A minibinder against an archaeal C_GCAxxG_C_C family protein

The surface covered by the binder was a helical stretch and its neighbouring loops, where exposed leucine and isoleucine lay among arginines and lysines. It belonged to a C_GCAxxG_C_C family protein from a Candidatus Bathyarchaeota archaeon. All structures and binding changes here were computed, and none was measured.

Target: MLLMLTDKTKGMLVNKALHYFNVEGWNCAESVYMAIFLDYYGMNVTPKTVSAYGGGIARTGSICGAVNVGVMAISQRFGRESVRQHPSHTQRPVLAFLKQIVSEFGAINCSQITKCQLSKLEGIREFRNGNVKENVCTPLLRKVVETFLYVVEE

Starting binder, 83 residues: QQILTPEQFAEAKAVAREARAEMEEEAARGERGPESAEDDDILALLERLVEEYDEDPQGVSQEDQQDILDGMEYLKKTVLGLQ

Backbone model:
Amino acid sequence: MLLMLTDKTKGMLVNKALHYFNVEGWNCAESVYMAIFLDYYGMNVTPKTVSAYGGGIARTGSICGAVNVGVMAISQRFGRESVRQHPSHTQRPVLAFLKQIVSEFGAINCSQITKCQLSKLEGIREFRNGNVKENVCTPLLRKVVETFLYVVEE
Amino acid sequence: QQILTPEQFAEAKAVAREARAEMEEEAARGERGPESAEDDDILALLERLVEEYDEDPQGVSQEDQQDILDGMEYLKKTVLGLQ
């Protein structure tokens, strides 16, 4: 029973992130942020704070925006409220999360995962022509949301 | 090494401005959606490179200067309907 409810909830949240990304046109960071912070955590927020995280931070190809927001989301659950608390309580689930991303996608940087340099015209065209949003980024968003839920619910 | 003439750069700035205005007007009329993402990305790239060149032409690589030219020509044809 609980495993089926967890799977159904996981599917619903993944679908919300993908709807933001593929239908409404939000970037990867904004999409994951709304799915988790607005829809899952129920916070009254907009994705404004993470708008620049797309394209691996302003299209520089750095850390994937979805992965960055996944780390933020884990920190929201386990983050310390005082310097007297040990930060490993948050760092351990983040490391487990990152390990899962690397295991499936080989890296955490946008340029390495997509193999496109989005700061260059040719990279933008390769991203479009290779359907990289659909073939790479969409599965990555799914993995980020699913792994987030796994990490915060166990 | 510089490959942009002052005239080419002035044209690129104008094209970026005009393309932004046209795309915003089209969005206001409900004529743009997610399927326009490549145009949006190329315009954003052109706007950034134009700004960087304006601030420090010597700091903009030859490859990025070529992207200014190619991005300008793309937007002229695709967004502005020019030859």
């Amino acid at each position: 029973m609980l495993l089926m409810l967890t799977d159904k909830t996981k599917g619903m949240l993944v679908n919300k992130a993908l709807h933001y990304f593929n239908v409404e046109g939000w970037n990867c960071a904004e999409s994951v942020y709304m799915a988790i912070f607005l829809d899952y955590y129920g916070m009254n927020v907009t994705p404004k704070t993470v708008s620049a995280y797309g394209g691996g931070i302003a299209r520089t190809g750095s850390i994937c925006g979805a992965v960055n927001v996944g780390v933020m989301a884990i920190s929201q659950r386990f983050g310390r409220e005082s310097v007297r608390q040990h930060p490993s309580h948050t760092q351990r689930p983040v490391l487990a999360f990152l390990k899962q991303i690397v295991s499936e996608f080989g890296a955490i940087n946008c340029s390495q995962i997509t193999k496109c340099q989005l700061s260059k015209l040719e990279g933008i065209r390769e991203f479009r022509n290779g359907n990289v949003k659909e073939n790479v980024c969409t599965p990555l968003l799914r993995k980020v949301v699913e792994t987030f839920l796994y990490v915060v619910e166990e | 090494q510089q490959i942009l003439t002052p005239e080419q750069f002035a044209e690129a700035k104008a094209v970026a401005r005009e393309a932004r205005a046209e795309m915003e007007e089209e969005a206001a009329r409900g004529e743009r959606g997610p399927e326009s993402a490549e145009d949006d990305d190329i315009l954003a790239l052109l706007e950034r490179l134009v700004e960087e060149y304006d601030e420090d032409p010597q700091g903009v690589s030859q490859e990025d200067q070529q992207d200014i030219l190619d991005g300008m020509e793309y937007l002229k044809k695709t967004v502005l309907g020019l030859q």

The binder met the target mainly through its second and third helices. Each mutant was made from the best design so far, called the baseline, and compared with it.

The first mutant had serine in place of Asp67 and leucine in place of Asp70. Asp67 lay against target Leu121 and hydrogen-bonded to its backbone, while Asp70 only grazed it. These edits were predicted to weaken binding and were dropped. The complex could not be modelled reliably, but serine may have been too short to keep the hydrogen bond.

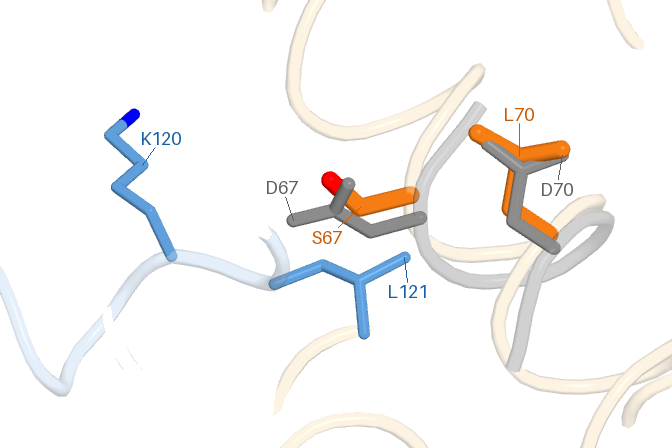
Ser67 and Leu70 near target Lys120 and Leu121, with old side chains gray, new ones orange and target residues blue. Here and below, any dashes link polar atoms that lie close in one sampled model; the text follows the consensus of the predictions, so the two can differ.

Next came glutamate in place of Ile42, which rested on target Leu121 and Ile124, and aspartate in place of Glu63, which formed a salt bridge with target Lys120. After these edits, predicted affinity was much lower, and the baseline stood. No dependable pose emerged. Burying a charge against hydrocarbon is costly, though the shorter acid at 63 could also have mattered.

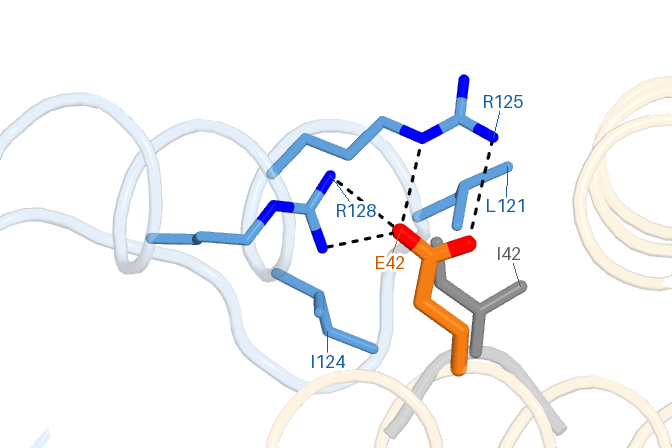
The edit to Glu42, with target Leu121, Ile124, Arg125 and Arg128.

Another mutant carried alanine in place of Pro34, which brushed target Val23, and aspartate in place of Ala37, which had no lasting contact. Its modelled affinity seemed about the same as the baseline's, and it was not kept. Ala34 lost touch with the target, while Asp37 gained a salt bridge and a backbone hydrogen bond with target Arg128. New contacts evidently did not guarantee a net gain.

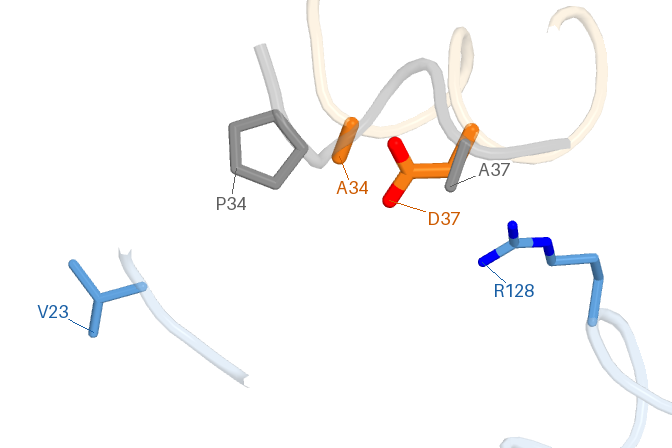
The edits to Asp37 and Ala34, with target Val23 and Arg128.

Lysine in place of Leu45 was paired with asparagine in place of Asp64. Leu45 nestled against target Lys120, Leu121 and Ile124, and Asp64 formed a salt bridge with Lys120. The pair was predicted to weaken binding greatly and was discarded. The binder's placement became uncertain. Either a positive charge in the nonpolar contact or the neutralized acid could have been responsible.

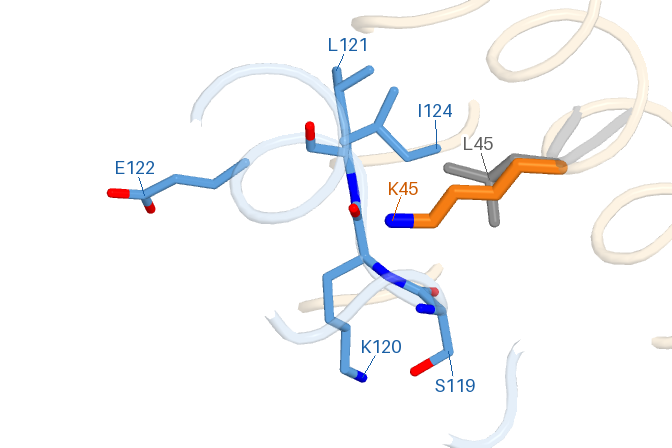
The Lys45 variant laid onto the earlier pose, with target Ser119 through Glu122 and Ile124.

Lysine in place of Ala37, which lacked a regular partner, came with threonine in place of Tyr74, which skimmed target Arg125. Afterwards, computed affinity was essentially unchanged, as was the baseline. Lys37 approached the like charge of target Arg59, and Thr74 hydrogen-bonded to Arg125. The effects may have cancelled, or both may have been small.

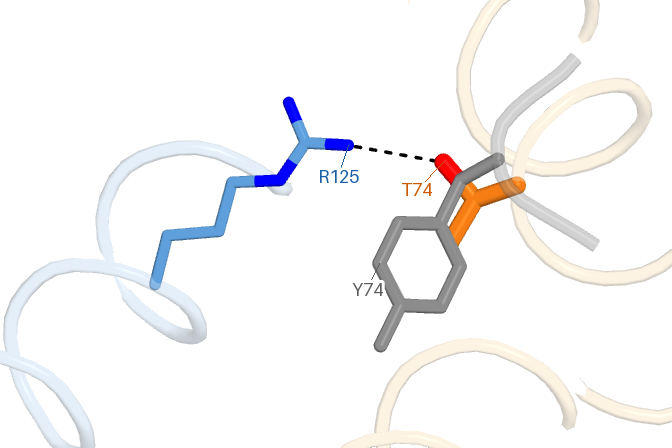
The edit to Thr74, with target Arg125.

The next mutant had tyrosine in place of Asp41 and glutamine in place of Glu63. Asp41 touched target Ile124 and formed a salt bridge with Arg59, while Glu63 paired with target Lys120. Compared with the baseline, its predicted affinity appeared far lower, so it was set aside. No trustworthy pose was found, plausibly because two acids facing positive groups had gone at once.

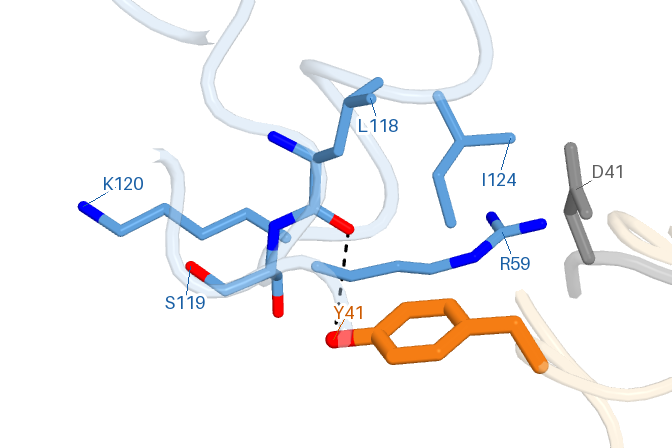
The edit to Tyr41, with target Arg59, Leu118, Ser119, Lys120 and Ile124.

Phenylalanine in place of Leu45, on the target's Leu121 and Ile124 patch, was combined with glutamate in place of Arg48, which grazed target Ser119. These edits were predicted to weaken binding sharply and were not retained. The model could not settle the binder's position. The ring may have fitted poorly, but the charge reversal was an equal suspect.

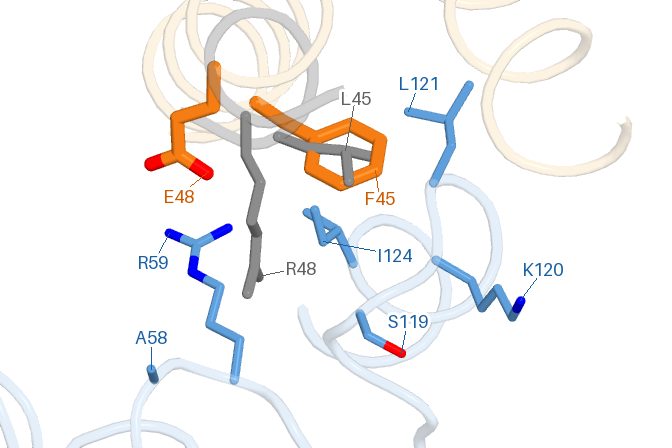
The edits to Phe45 and Glu48, with target residues including Arg59, Ser119, Leu121 and Ile124.

Lysine in place of Glu38, which leaned on target Arg128, was tested alone. After this edit, modelled affinity was much lower, and the baseline remained. There was no reliable pose to inspect, but repulsion from target Arg128 and nearby Arg125 was a reasonable inference.

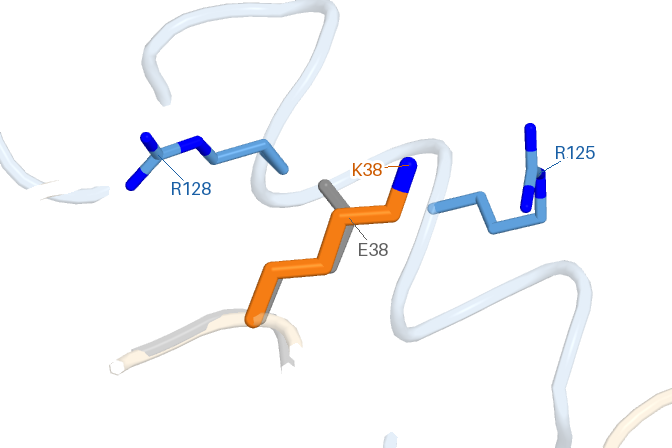
The Lys38 variant laid onto the earlier pose, with target Arg125 and Arg128.

Phenylalanine in place of Leu45 returned, now with serine in place of Arg48, altering the same nonpolar contact and the light touch on target Ser119. Seemingly, predicted affinity was far below the baseline's, and the mutant was dropped. Its pose was again uncertain. The shared phenylalanine suggested that shape mattered at 45, although both mutants also lacked Arg48.

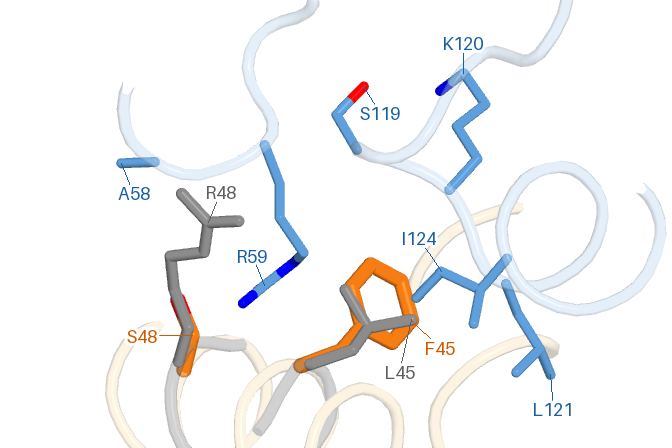
The edits to Phe45 and Ser48, with target residues including Arg59, Ser119, Leu121 and Ile124.

Glycine in place of Asp41, the partner of target Arg59, accompanied glutamate in place of Gly71, at the edge of target Leu121. Together they were predicted to weaken binding severely and were discarded. No dependable complex was obtained. Glycine removed a salt bridge and may have loosened the helix, while glutamate may have crowded Leu121.

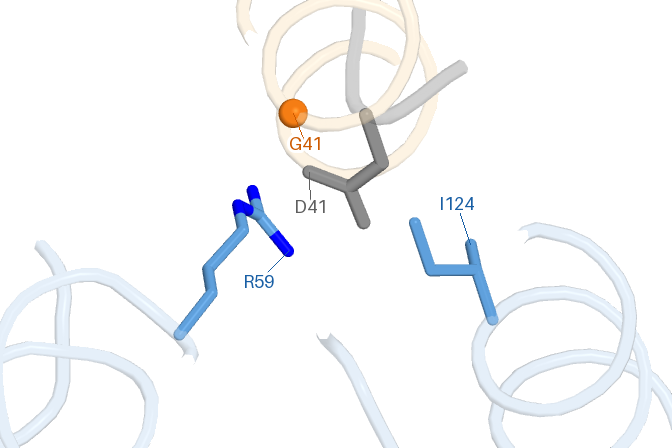
The edit to Gly41, with target Arg59 and Ile124.

Alanine in place of Pro34, beside target Val23, was next joined by tyrosine in place of Glu38, against target Arg128. After these edits, predicted affinity was much higher, and this mutant became the baseline. Tyr38 spread across target Ile124, Arg125 and Arg128, and binder Glu35 gained a salt bridge with Arg128. Ala34 made no lasting contact. An aromatic ring can cover hydrocarbon and stack with arginine without lysine's repulsion, which plausibly helped, although neither edit was tested alone.

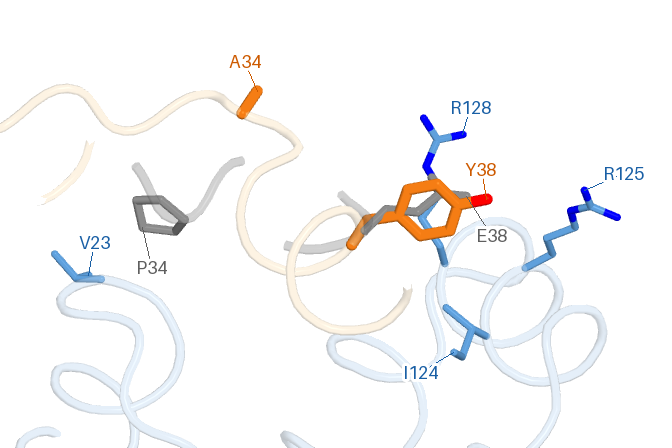
The edits to Tyr38 and Ala34, with target Val23, Ile124, Arg125 and Arg128.

Aspartate in place of Ala37, still without a steady partner, was then tried by itself. Against the new baseline, its computed affinity appeared higher, and the edit was carried forward. Asp37 now formed a salt bridge with target Lys133, and binder Ala44 settled against target Arg59. Earlier, Asp37 had chosen Arg128 in a mutant with no predicted gain, so its value probably depended on its neighbours.

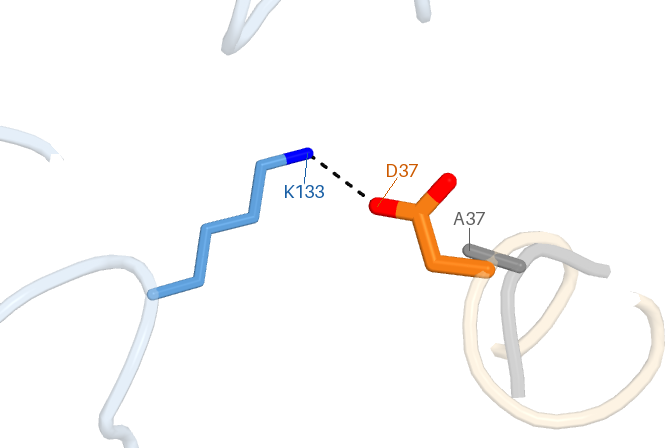
The edit to Asp37, with target Lys133.

The following mutant had threonine in place of Ser36, which had no regular target contact, and serine in place of Gly71, which brushed target Leu121. The pair was predicted to strengthen binding and entered the baseline. Neither position changed its contacts, though binder Arg32 came to rest on target Gly25, near the like charge of Lys133. The contacts did not clearly explain the gain.

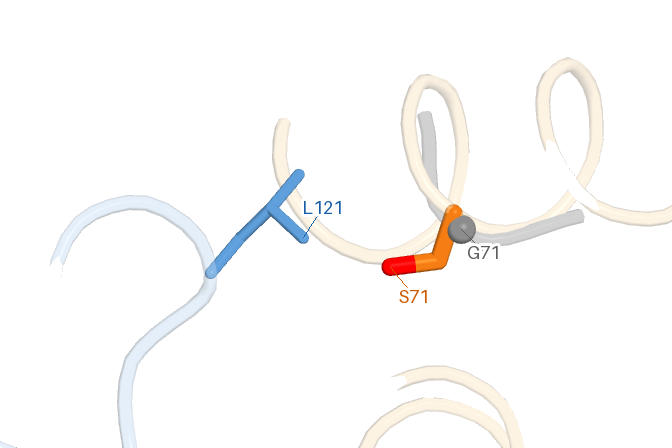
The edit to Ser71, with target Leu121.

Phenylalanine in place of Met23, which made no steady contact, came with tyrosine in place of Arg48, by now hydrogen-bonded to the backbone of target Ser119. After these edits, modelled affinity was lower, and neither was kept. Neither ring engaged the target. Binder Ala34 gained contacts with target Asn22 and Val23, but Arg32 lost its contacts and Glu35 its salt bridge. These losses, with that of the Ser119 bond, probably outweighed the gains.

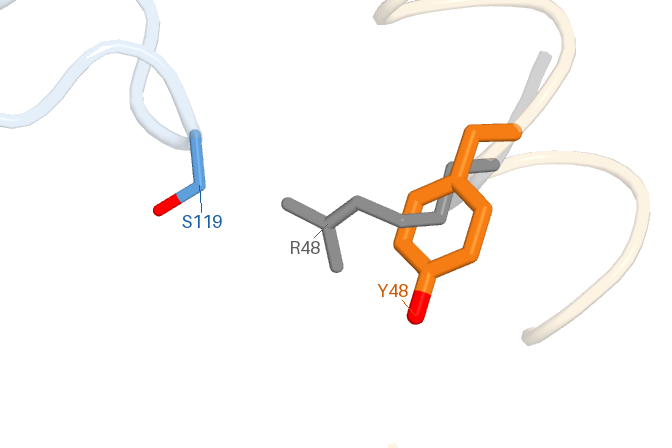
The edit to Tyr48, with target Ser119.

Tyrosine in place of Asp64 and leucine in place of Asp67 changed the acids that held target Lys120 and the backbone of Leu121. This mutant's predicted affinity seemed far lower than the baseline's, and it was dropped. Its placement was unreliable, perhaps because neither bulky replacement could reproduce those polar bonds.

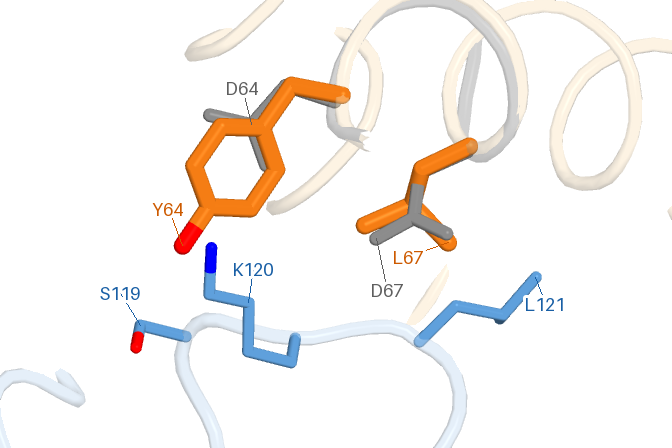
The Leu67 and Tyr64 variant laid onto the earlier pose, with target Ser119, Lys120 and Leu121.

Glutamate in place of Asp67 altered that same link to target Leu121 on its own. This edit was predicted to weaken binding greatly and was not adopted. No reliable pose resulted. Since the charge was preserved, the backbone hydrogen bond probably required aspartate's exact reach, a reading also consistent with the serine and leucine mutants.

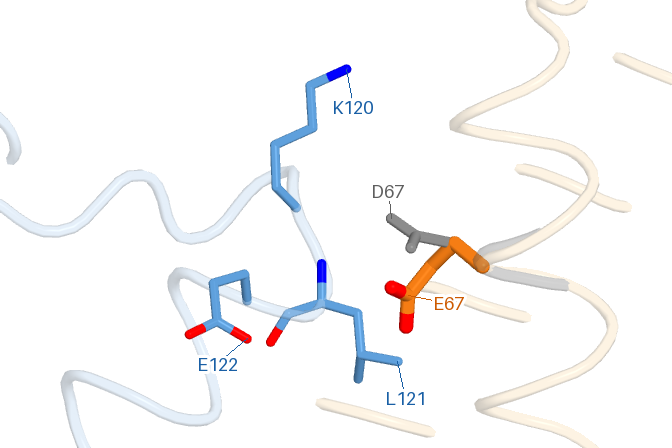
The Glu67 variant laid onto the earlier pose, with target Lys120, Leu121 and Glu122.

Serine in place of Arg48, the partner of target Ser119, was also tested alone. After the edit, predicted affinity was lower, and the baseline held. Ser48 made no lasting contact, and binder Arg32 left target Gly25, although Asp41 and Glu63 packed closer to target Arg59 and Lys120. Like tyrosine, serine apparently could not replace arginine's hydrogen bond. This milder loss, albeit on a different baseline, suggested that Phe45 had contributed to the earlier large ones.

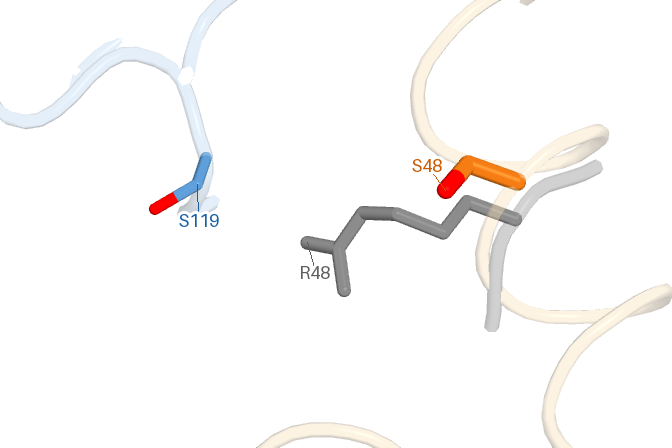
The edit to Ser48, with target Ser119.

The best design overall carried Ala34, Thr36, Asp37, Tyr38 and Ser71. It had a confidently modelled interface and was predicted to bind far better than the start.

Final binder: QQILTPEQFAEAKAVAREARAEMEEEAARGERGAETDYDDDILALLERLVEEYDEDPQGVSQEDQQDILDSMEYLKKTVLGLQ

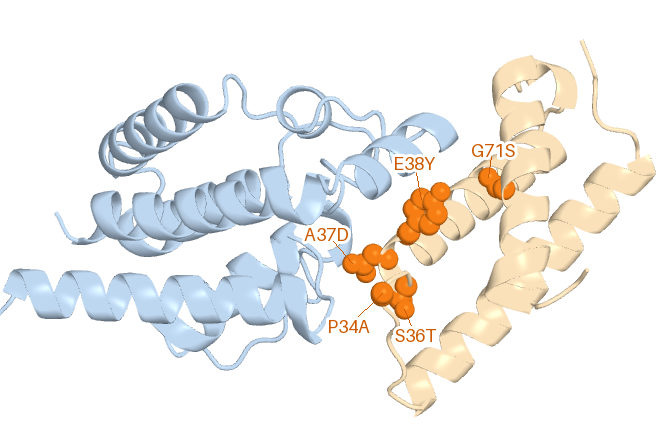
The final complex, with the target pale blue, the binder pale orange and side chains that differ from the start as orange spheres.

For this target, the predictions favored a nonpolar centre ringed by acids. Binder Ile42 and Leu45 covered the target's Leu121 and Ile124 patch, and Tyr38 extended the cover to Arg125 and Arg128. Around them, binder Asp40 and Asp41 paired with target Arg59, Glu63 and Asp64 with Lys120, Glu35 with Arg128, and Asp37 with Lys133. The target's backbone at Leu121 and Ser119 was best served by binder Asp67 and Arg48.

The clearest things to avoid, isolated by single edits, were lysine at 38, glutamate at 67 and serine at 48. Paired edits also argued, less directly, against charge at 42 or 45, phenylalanine at 45, and changes to the acids at 41, 63 and 64.